# Editing a minibinder against shikimate kinase

The binder covers a largely helical surface of shikimate kinase from Pseudomonadota. Here the target presents acidic residues (Asp36, Glu40, Glu56), nonpolar ones (Ile47, Pro48, Phe51, Val132, Leu135) and arginines (Arg60, Arg131, Arg139). The structures and binding outcomes below are all predictions, with no affinity measurements behind them.

Target sequence: MEHSDNIFLVGMMGAGKTTVGRQLARRLHKRFVDCDHEIEARTGVSIPTIFEIEGEAGFRRREAATIEALAQESGLVLATGGGAVLDPASRAHLKSGGWVVYLDVPPDVLWARTRGDRNRPLLQVADPRARVRELHGLRDPLYREVADYIAESGQGSPLSIVRKLEREYLNRCAA

Starting minibinder, 67 residues: SEDESVLNFLVDYGEFYYDEMKESARKFVKENGIEVDEDDTDEEVLGKALATRKLQIAFIKYFLRNA

Modelled complex:
């Protein structure tokens, strides 16, 4: 079994990586992994605790180590954290370890999706639009650099995106 | 900077820790002299704690220290 049978999802927080990833894994009979949950499992502490004790730099080191380990497995659909692509070694591990999909949701579309979404109350309360645009601008080139396939998920339903990704993945495997 | 790291935490992880942030917000606003109404919900108090960029930085630093 080749490492290339993994699927790695990258993109901003709120792009639907967990929802799409879980459904895609079910359809392809793969194991779904959420990288942030895996970091907490491996360290035994929460992400806020890591940030408090070791700062963002410490969190990024643990994130990179987790991605390196997971990228060596097989049969995964991995949802990565929004900032995982900041580390060049992580980008290299993702590119060599499987099929990388960028769930591309522009900030304005992400913002429109969250106005009625009860699962995104911070965006409605804190009004973080400027920061989201700034982070998207910094990260989008890195998502595009690492991606094998770019999926525009802003207009379609999660199911339609999952079906499209399943189709694209199986076509890739048949080639 | 630490300020940018704190704002990155808010954007990337605030949703996962929303309930915990709500629990911290009332004490933070009280300690920082931010007025709240008796009728304010926990959501509304958190909104006041995060109302400006400066407050967002201060609140998340507070939250991480007390997590």
């Amino acid at each position: 079994m080749e490492h290339s049978d993994n699927i790695f999802l990258v993109g901003m927080m709120g792009a639907g990586k967990t929802t799409v990833g879980r459904q895609l894994a079910r359809r392809l009979h793969k194991r779904f992994v959420d990288c942030d949950h895996e970091i907490e499992a491996r360290t035994g502490v929460s992400i806020p605790t890591i940030f408090e004790i070791e700062g963002e730099a410490g969190f990024r080191r643990r994130e990179a180590a987790t991605i390196e380990a997971l990228a060596q497995e097989s049969g995964l659909v991995l949802a990565t954290g929004g900032g995982a692509v900041l580390d060049p070694a992580s980008r290299a591990h993702l590119k060599s370890g499987g099929w990388v999909v960028y769930l591309d949701v522009p900030p304005d579309v992400l913002w429109a999706r969250t106005r009625g979404d009860r699962n995104r109350p911070l965006l409605q309360v804190a009004d973080p639009r400027a920061r989201v645009r700034e982070l998207h601008g910094l990260r989008d080139p890195l998502y595009r650099e690492v991606a094998d396939y770019i999926a525009e998920s802003g207009q379609g339903s999660p199911l339609s995106i999952v079906r499209k990704l399943e189709r694209e993945y199986l076509n890739r495997c048949a080639a | 900077s630490e300020d940018e790291s704190v704002l990155n935490f808010l954007v990337d992880y605030g949703e996962f820790y929303y309930d915990e942030m709500k629990e911290s917000a009332r004490k933070f606003v009280k300690e920082n002299g931010i007025e709240v109404d008796e009728d304010d919900t926990d959501e509304e108090v958190l909104g006041k704690a995060l109302a400006t960029r400066k407050l967002q930085i201060a609140f998340i630093k507070y939250f991480l220290r007390n997590a």

Each variant is made from, and compared with, the best design so far, called the baseline. Edits always refer to the binder.

## N8Q, Y17V and F63R

Problem: In helix 1, Asn8 hydrogen-bonds to target Glu56 and Arg131, while Tyr17 hydrogen-bonds to target Glu40 and rests on Pro48. Phe63, in helix 3, also touches that proline. Are these edits likely to strengthen predicted binding?

Solution: No, they are predicted to weaken it greatly, and no reliable bound arrangement emerges. Valine lacks tyrosine's hydroxyl and arginine puts charge at a nonpolar contact, though either explanation is an inference.

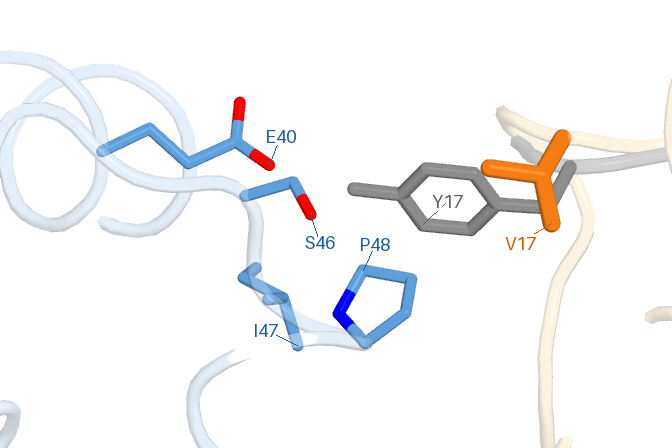
Y17V, overlaid on the earlier pose near target Glu40 and Pro48, with the old side chain gray, the new one orange and target residues blue. Dashes in these pictures mark polar contacts in a single prediction; the text follows the consensus of the predictions, so the two can differ.

## L7F, D12Q and Y17L

Problem: Leu7 lies against target Arg131, Asp12 forms salt bridges with target Arg60 and Arg139, and Tyr17 bonds to target Glu40. Do these edits push predicted affinity up or down?

Solution: Down, sharply, leaving the binder's placement uncertain. Neutral glutamine cannot form salt bridges, a plausible cost among several.

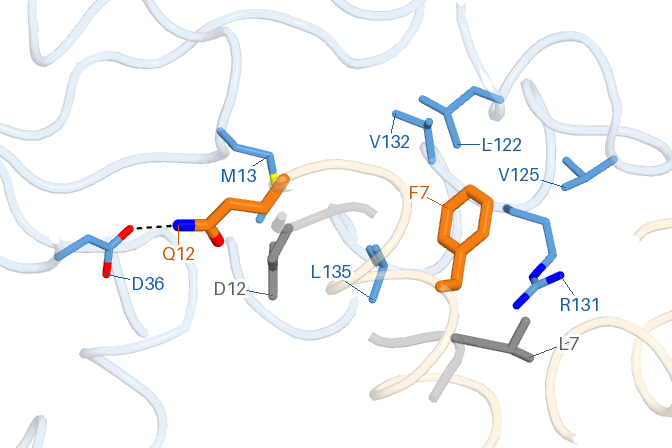
D12Q and L7F, with target Met13, Asp36 and Arg131.

## L7Y and Y17I

Problem: Leu7 touches target Arg131, and Tyr17 meets target Glu40 and Pro48. Is this variant expected to outperform the baseline?

Solution: No, it falls far short, with no dependable pose. A ring may fit poorly at position 7, and isoleucine cannot keep Tyr17's hydrogen bond.

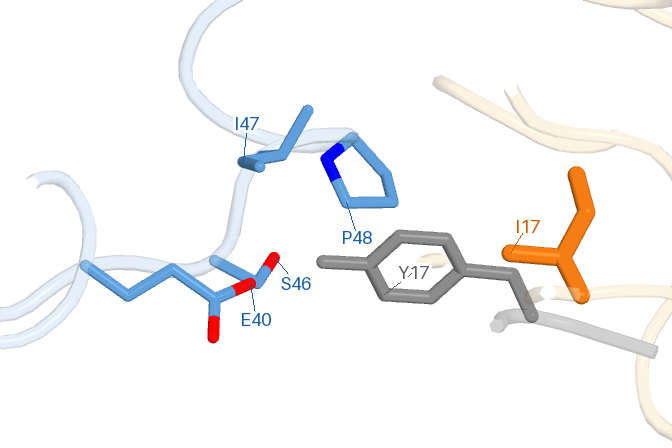
Y17I, with target Glu40, Ile47 and Pro48.

## Y13H and M21L

Problem: In helix 1, Tyr13 hydrogen-bonds to target Asp36 and nestles against Ile47, Phe51 and Phe59. Met21 only grazes target Leu122. Does this variant weaken or strengthen the modelled association?

Solution: It strengthens it, and both edits enter the baseline. His13 keeps the hydrogen bond and those nonpolar neighbours, while Leu21 makes no lasting contact. The smaller polar ring may fit more comfortably, but the edits are not tested separately.

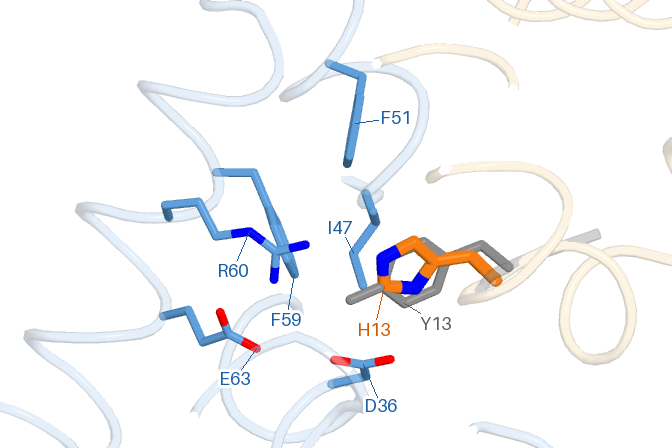
Y13H, with target Asp36, Ile47, Phe51 and Phe59.

## L7Y, L64Y and R65Q

Problem: Leu7 touches target Arg131. In helix 3, Leu64 rests on target Pro48 and Phe51, and Arg65 brushes target Glu52. Do these edits compromise predicted binding?

Solution: Yes, severely, and no convincing complex forms. Suspicion falls again on a ring at position 7, although losing a positive charge near target Glu52 could also matter.

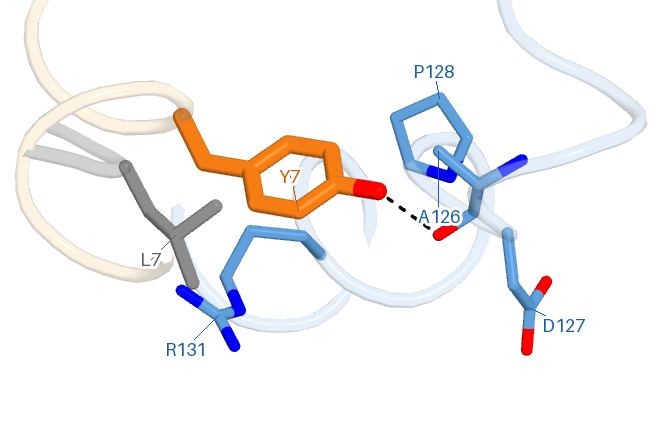
L7Y, with target Pro128 and Arg131.

## L7F, D12E and F63I

Problem: Leu7 contacts target Arg131, Asp12 pairs with target Arg60 and Arg139, and Phe63 touches target Pro48. Are these edits predicted to tighten binding?

Solution: No, it is predicted to be much weaker, with no trustworthy pose. Glutamate keeps the charge but reaches farther, which may disturb the salt bridges. Either accompanying edit could also be responsible.

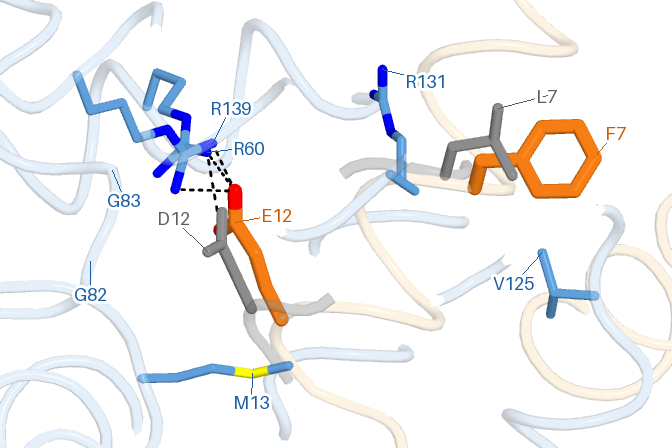
D12E and L7F, with target Arg60, Arg131 and Arg139.

## N8W and Y17I

Problem: Asn8 hydrogen-bonds to target Glu56 and Arg131, and Tyr17 to target Glu40. Which way does computed affinity move?

Solution: Far down. Trp8 lies against target Arg131, Leu135 and Leu138, and Ile17 still touches target Pro48, but the hydrogen bonds from both positions vanish. Binder Leu7 and Val11 also lose target Arg131. New packing, including some by binder Phe16, apparently cannot compensate.

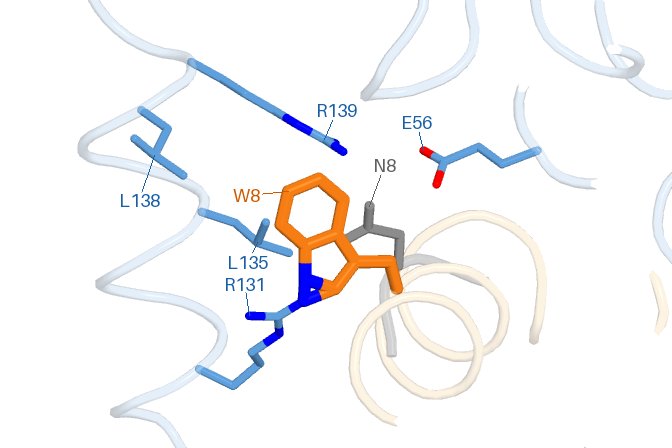
N8W, with target Glu56, Arg131, Leu135 and Leu138.

## Y18F, Q56W and L64Y

Problem: Tyr18, in helix 1, touches target Leu122. In helix 3, Gln56 skims target Asp127 and Pro128, and Leu64 meets target Pro48 and Phe51. Should we expect this variant to beat the baseline?

Solution: No, it is predicted to be on par, so the baseline stays. Phe18 spreads across target Arg120, Pro121 and Leu122, Trp56 reaches target Ala126, and Tyr64 adds target Glu52. These sites seem to accept rings without rewarding them, suggesting that L64Y alone does not explain the earlier drop.

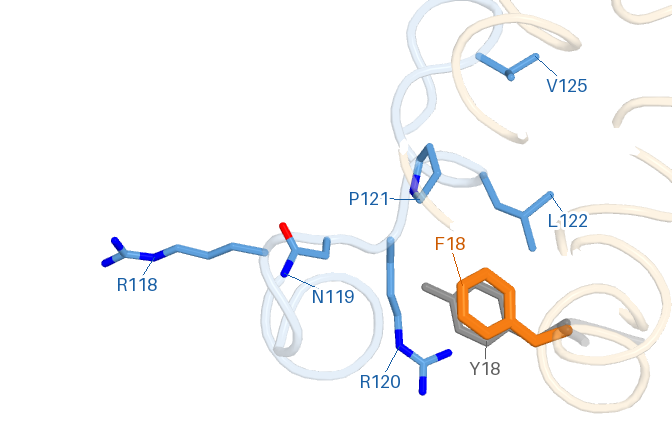
Y18F, with target Arg120, Pro121 and Leu122.

## E4W and R65Y

Problem: Glu4, early in helix 1, lightly touches target Arg131, and Arg65 does the same with target Glu52. Does the predicted association grow weaker or stronger?

Solution: Much weaker, with no settled pose. Such faint contacts hardly explain this, though each edit removes a charge that complements its target neighbour.

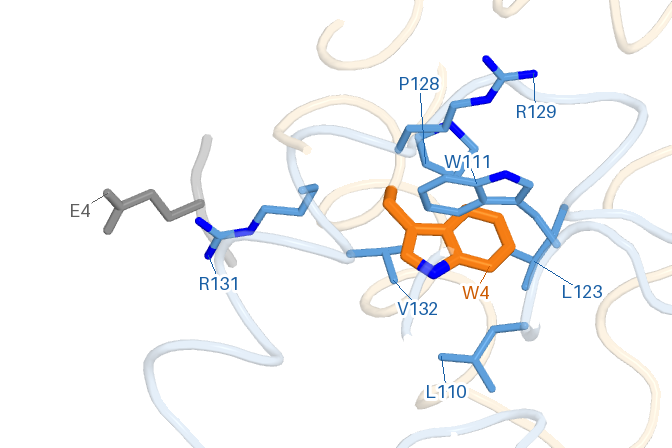
E4W, overlaid on the earlier pose near target Pro128 and Arg131.

## E43P, L50Y and F63S

Problem: In helix 2, Glu43 grazes target Asn119, Arg120 and Val125, and Leu50 touches target Ala126. Phe63 leans on target Pro48. Is binding expected to suffer?

Solution: Yes, badly, and the binder cannot be placed reliably. Proline may disturb helix 2, while serine offers little surface to target Pro48.

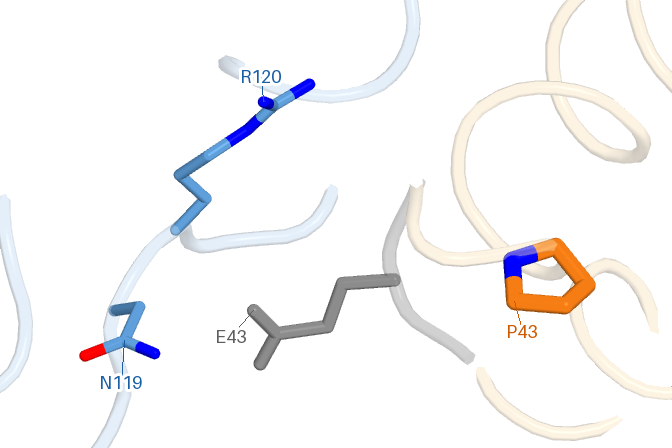
E43P, overlaid on the earlier pose near target Asn119 and Arg120.

## D12Q, Y17M and R53Y

Problem: Asp12 pairs with target Arg60 and Arg139, and Tyr17 bonds to target Glu40. Arg53, in helix 3, sits near the similarly charged target Arg131. Are these edits likely to strengthen computed binding?

Solution: No, they are predicted to weaken it greatly, leaving no credible pose. Any relief from repulsion seems outweighed by removing Asp12's charge and Tyr17's hydroxyl.

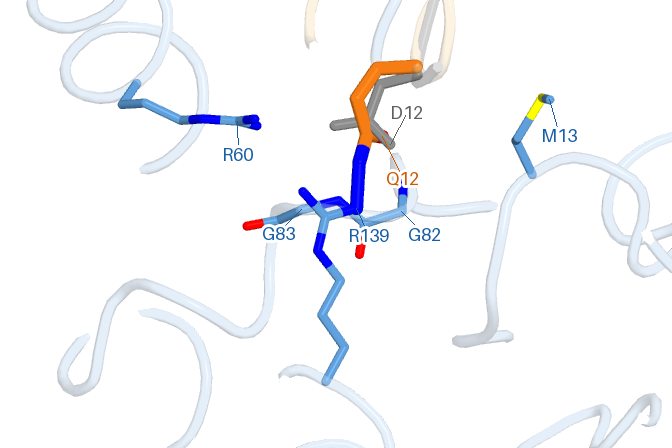
D12Q, with target Arg60 and Arg139.

## F16R, E38D and E43D

Problem: Phe16, in helix 1, brushes target Met13 and Glu40. Glu38 sits in a loop without stable target contact, and Glu43 skims target Asn119, Arg120 and Val125. Does predicted affinity rise or fall?

Solution: It rises, and all three edits are carried forward. Arg16 forms a salt bridge with target Asp34 and lies against Asp36, while the new aspartates make little or no contact. A positive charge facing this acidic patch is the likeliest explanation, though F16R is not isolated.

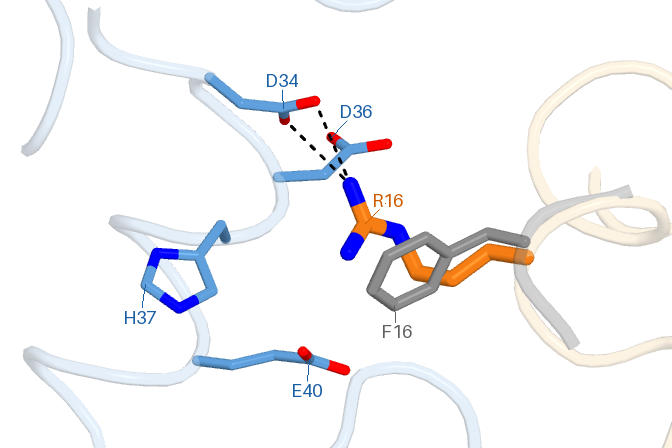
F16R, with target Asp34, Asp36 and Glu40.

## D12S, R16H and A67L

Problem: Asp12 pairs with target Arg60 and Arg139, Arg16 pairs with target Asp34, and the terminal Ala67 touches target Pro48. Is this variant predicted to outperform the baseline?

Solution: No, it does far worse and finds no reliable pose. Serine and mostly neutral histidine probably forfeit the salt bridges to both the basic and acidic patches.

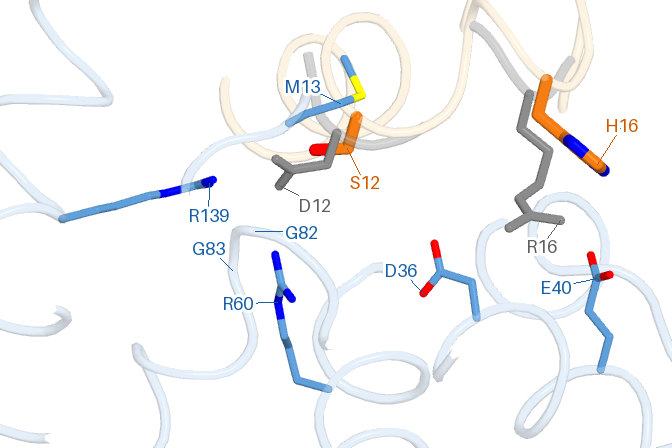
D12S and R16H, with target Asp36, Glu40, Arg60 and Arg139.

## G14L and Y18W

Problem: In helix 1, Gly14 just reaches target Leu122, and Tyr18 rests on target Pro121, Leu122 and Val125. Does the modelled association weaken or strengthen?

Solution: Neither, so the baseline stays. Leu14 reaches target Trp111, and Trp18 meets target Arg115 and Leu122, but binder Leu10 and Glu15 lose their contacts with that leucine. The added bulk seems to trade one set of contacts for another.

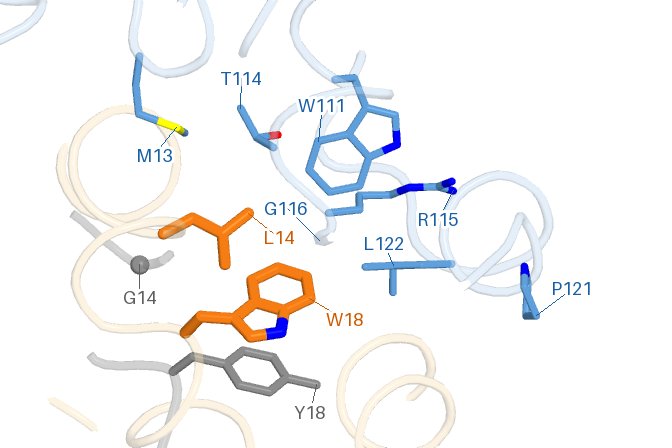
Y18W and G14L, with target Trp111, Arg115 and Leu122.

## V6A, D37K and L64M

Problem: Neither Val6 in helix 1 nor Asp37 in a loop holds a target contact. Leu64 touches target Pro48 and Phe51. Do these edits compromise predicted binding?

Solution: No, they strengthen it, and all three join the baseline. Met64 keeps only target Phe51, while Ala6 and Lys37 remain out of contact. Flexible methionine may suit that ring, but the contacts do not explain the gain.

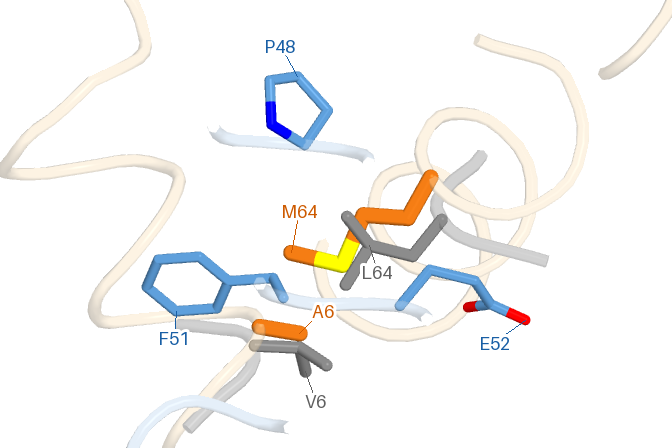
L64M and V6A, with target Pro48, Phe51 and Glu52.

## V11I, R53P and F63I

Problem: Val11, in helix 1, fits against target Arg131, Val132 and Leu135. Arg53 now has no regular target contact, and Phe63 touches target Pro48. Are these edits expected to strengthen binding?

Solution: No, it is predicted to be far weaker. Ile11 exchanges target Arg131 for Pro128, and Ile63 loses target Pro48. Pro53 stays out of contact but may distort helix 3. A new salt bridge from binder Glu15 to target Arg120 does not rescue the variant.

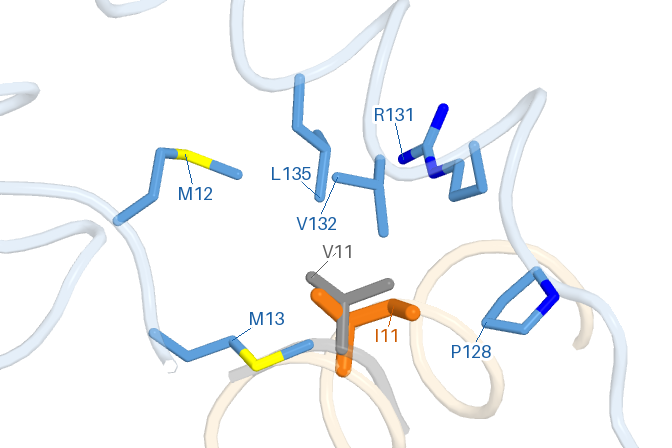
V11I, with target Pro128, Arg131, Val132 and Leu135.

## N8Q, E15T and R65Q

Problem: Asn8 hydrogen-bonds to target Glu56 and Arg131, Glu15 in helix 1 grazes target Thr114, and Arg65 lies against target Glu52. Is affinity expected to go up or down?

Solution: Down, by a wide margin. Gln8 keeps its hydrogen bond to target Arg131, but both it and binder Ser5 lose theirs to Glu56. Thr15 makes no lasting contact, and Gln65 still touches target Glu52. The longer amide may unsettle helix 1, since binder Leu7 and Val11 also shed contacts.

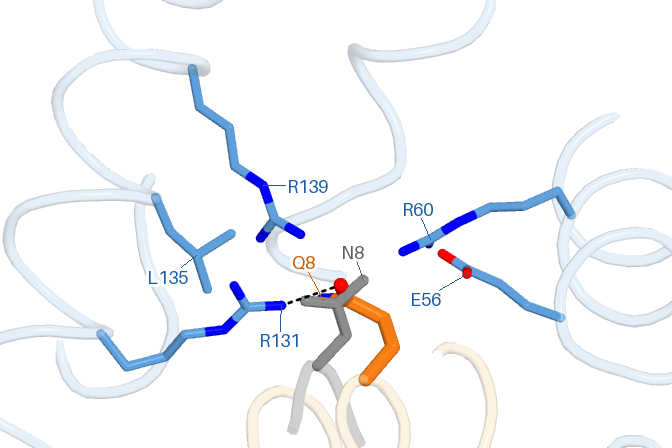
N8Q, with target Glu56 and Arg131.

## V11Y, E15D and Q56A

Problem: Val11 meets target Arg131, Val132 and Leu135. Glu15 skims target Thr114, and Gln56 skims target Asp127 and Pro128. Is this variant predicted to surpass the baseline?

Solution: No, it falls well behind. Asp15 gains a salt bridge with target Arg120 and Ala56 touches target Val125, but Tyr11 loses target Val132 and binder Leu7 loses target Arg131. As with isoleucine, a larger residue at position 11 may spoil a close fit.

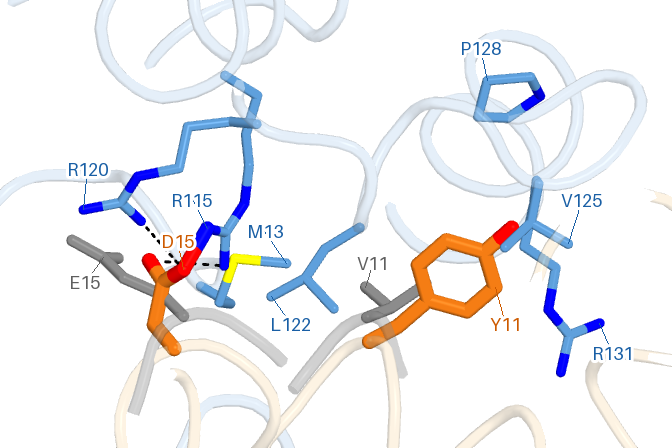
V11Y and E15D, with target Arg120, Val125 and Arg131.

## The resulting design

The best design carries V6A, Y13H, F16R, M21L, D37K, E38D, E43D and L64M. It is predicted to bind far better than the start, with a confidently modelled interface. Here Arg16 pairs with target Glu40 instead of Asp34, so its partner within the acidic patch may vary.

Final sequence: SEDESALNFLVDHGERYYDELKESARKFVKENGIEVKDDDTDDEVLGKALATRKLQIAFIKYFMRNA

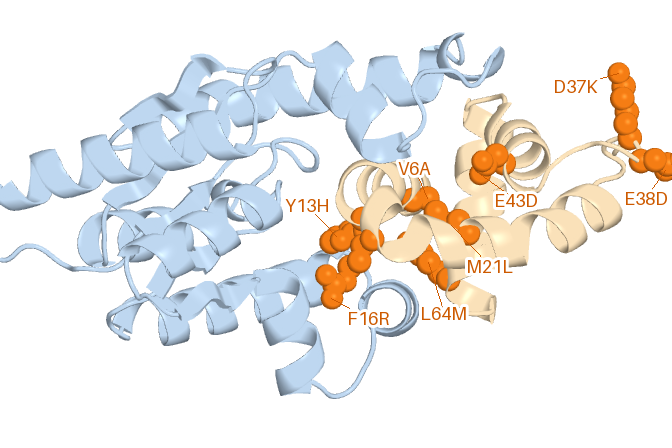
The final complex, with the target pale blue, the binder pale orange and side chains that differ from the start as orange spheres.

## What this target wants

Because edits come in groups, preferences at single positions remain inferences. The predictions favor a first helix that matches the target's charges: Asp12 facing target Arg60 and Arg139, and Arg16 facing target Asp34, Asp36 and Glu40. They also favor hydrogen bonds from Ser5 and Asn8 to target Glu56, His13 to target Asp36, and Tyr17 to target Glu40.

For packing, they favor modest aliphatic side chains, Leu7 and Val11, against the target helix bearing Arg131. Binder Phe9, Phe63 and Met64 cover the target's Pro48 and Phe51 patch, with Arg65 beside target Glu52. Positions 14 and 18 appear to tolerate more bulk without benefit.

The predictions argue against enlarging positions 7, 8 or 11, replacing Asp12, Tyr17, Phe63 or Arg65, and putting proline in the helices. Extra contacts do not appear to make up for disturbing those already in place.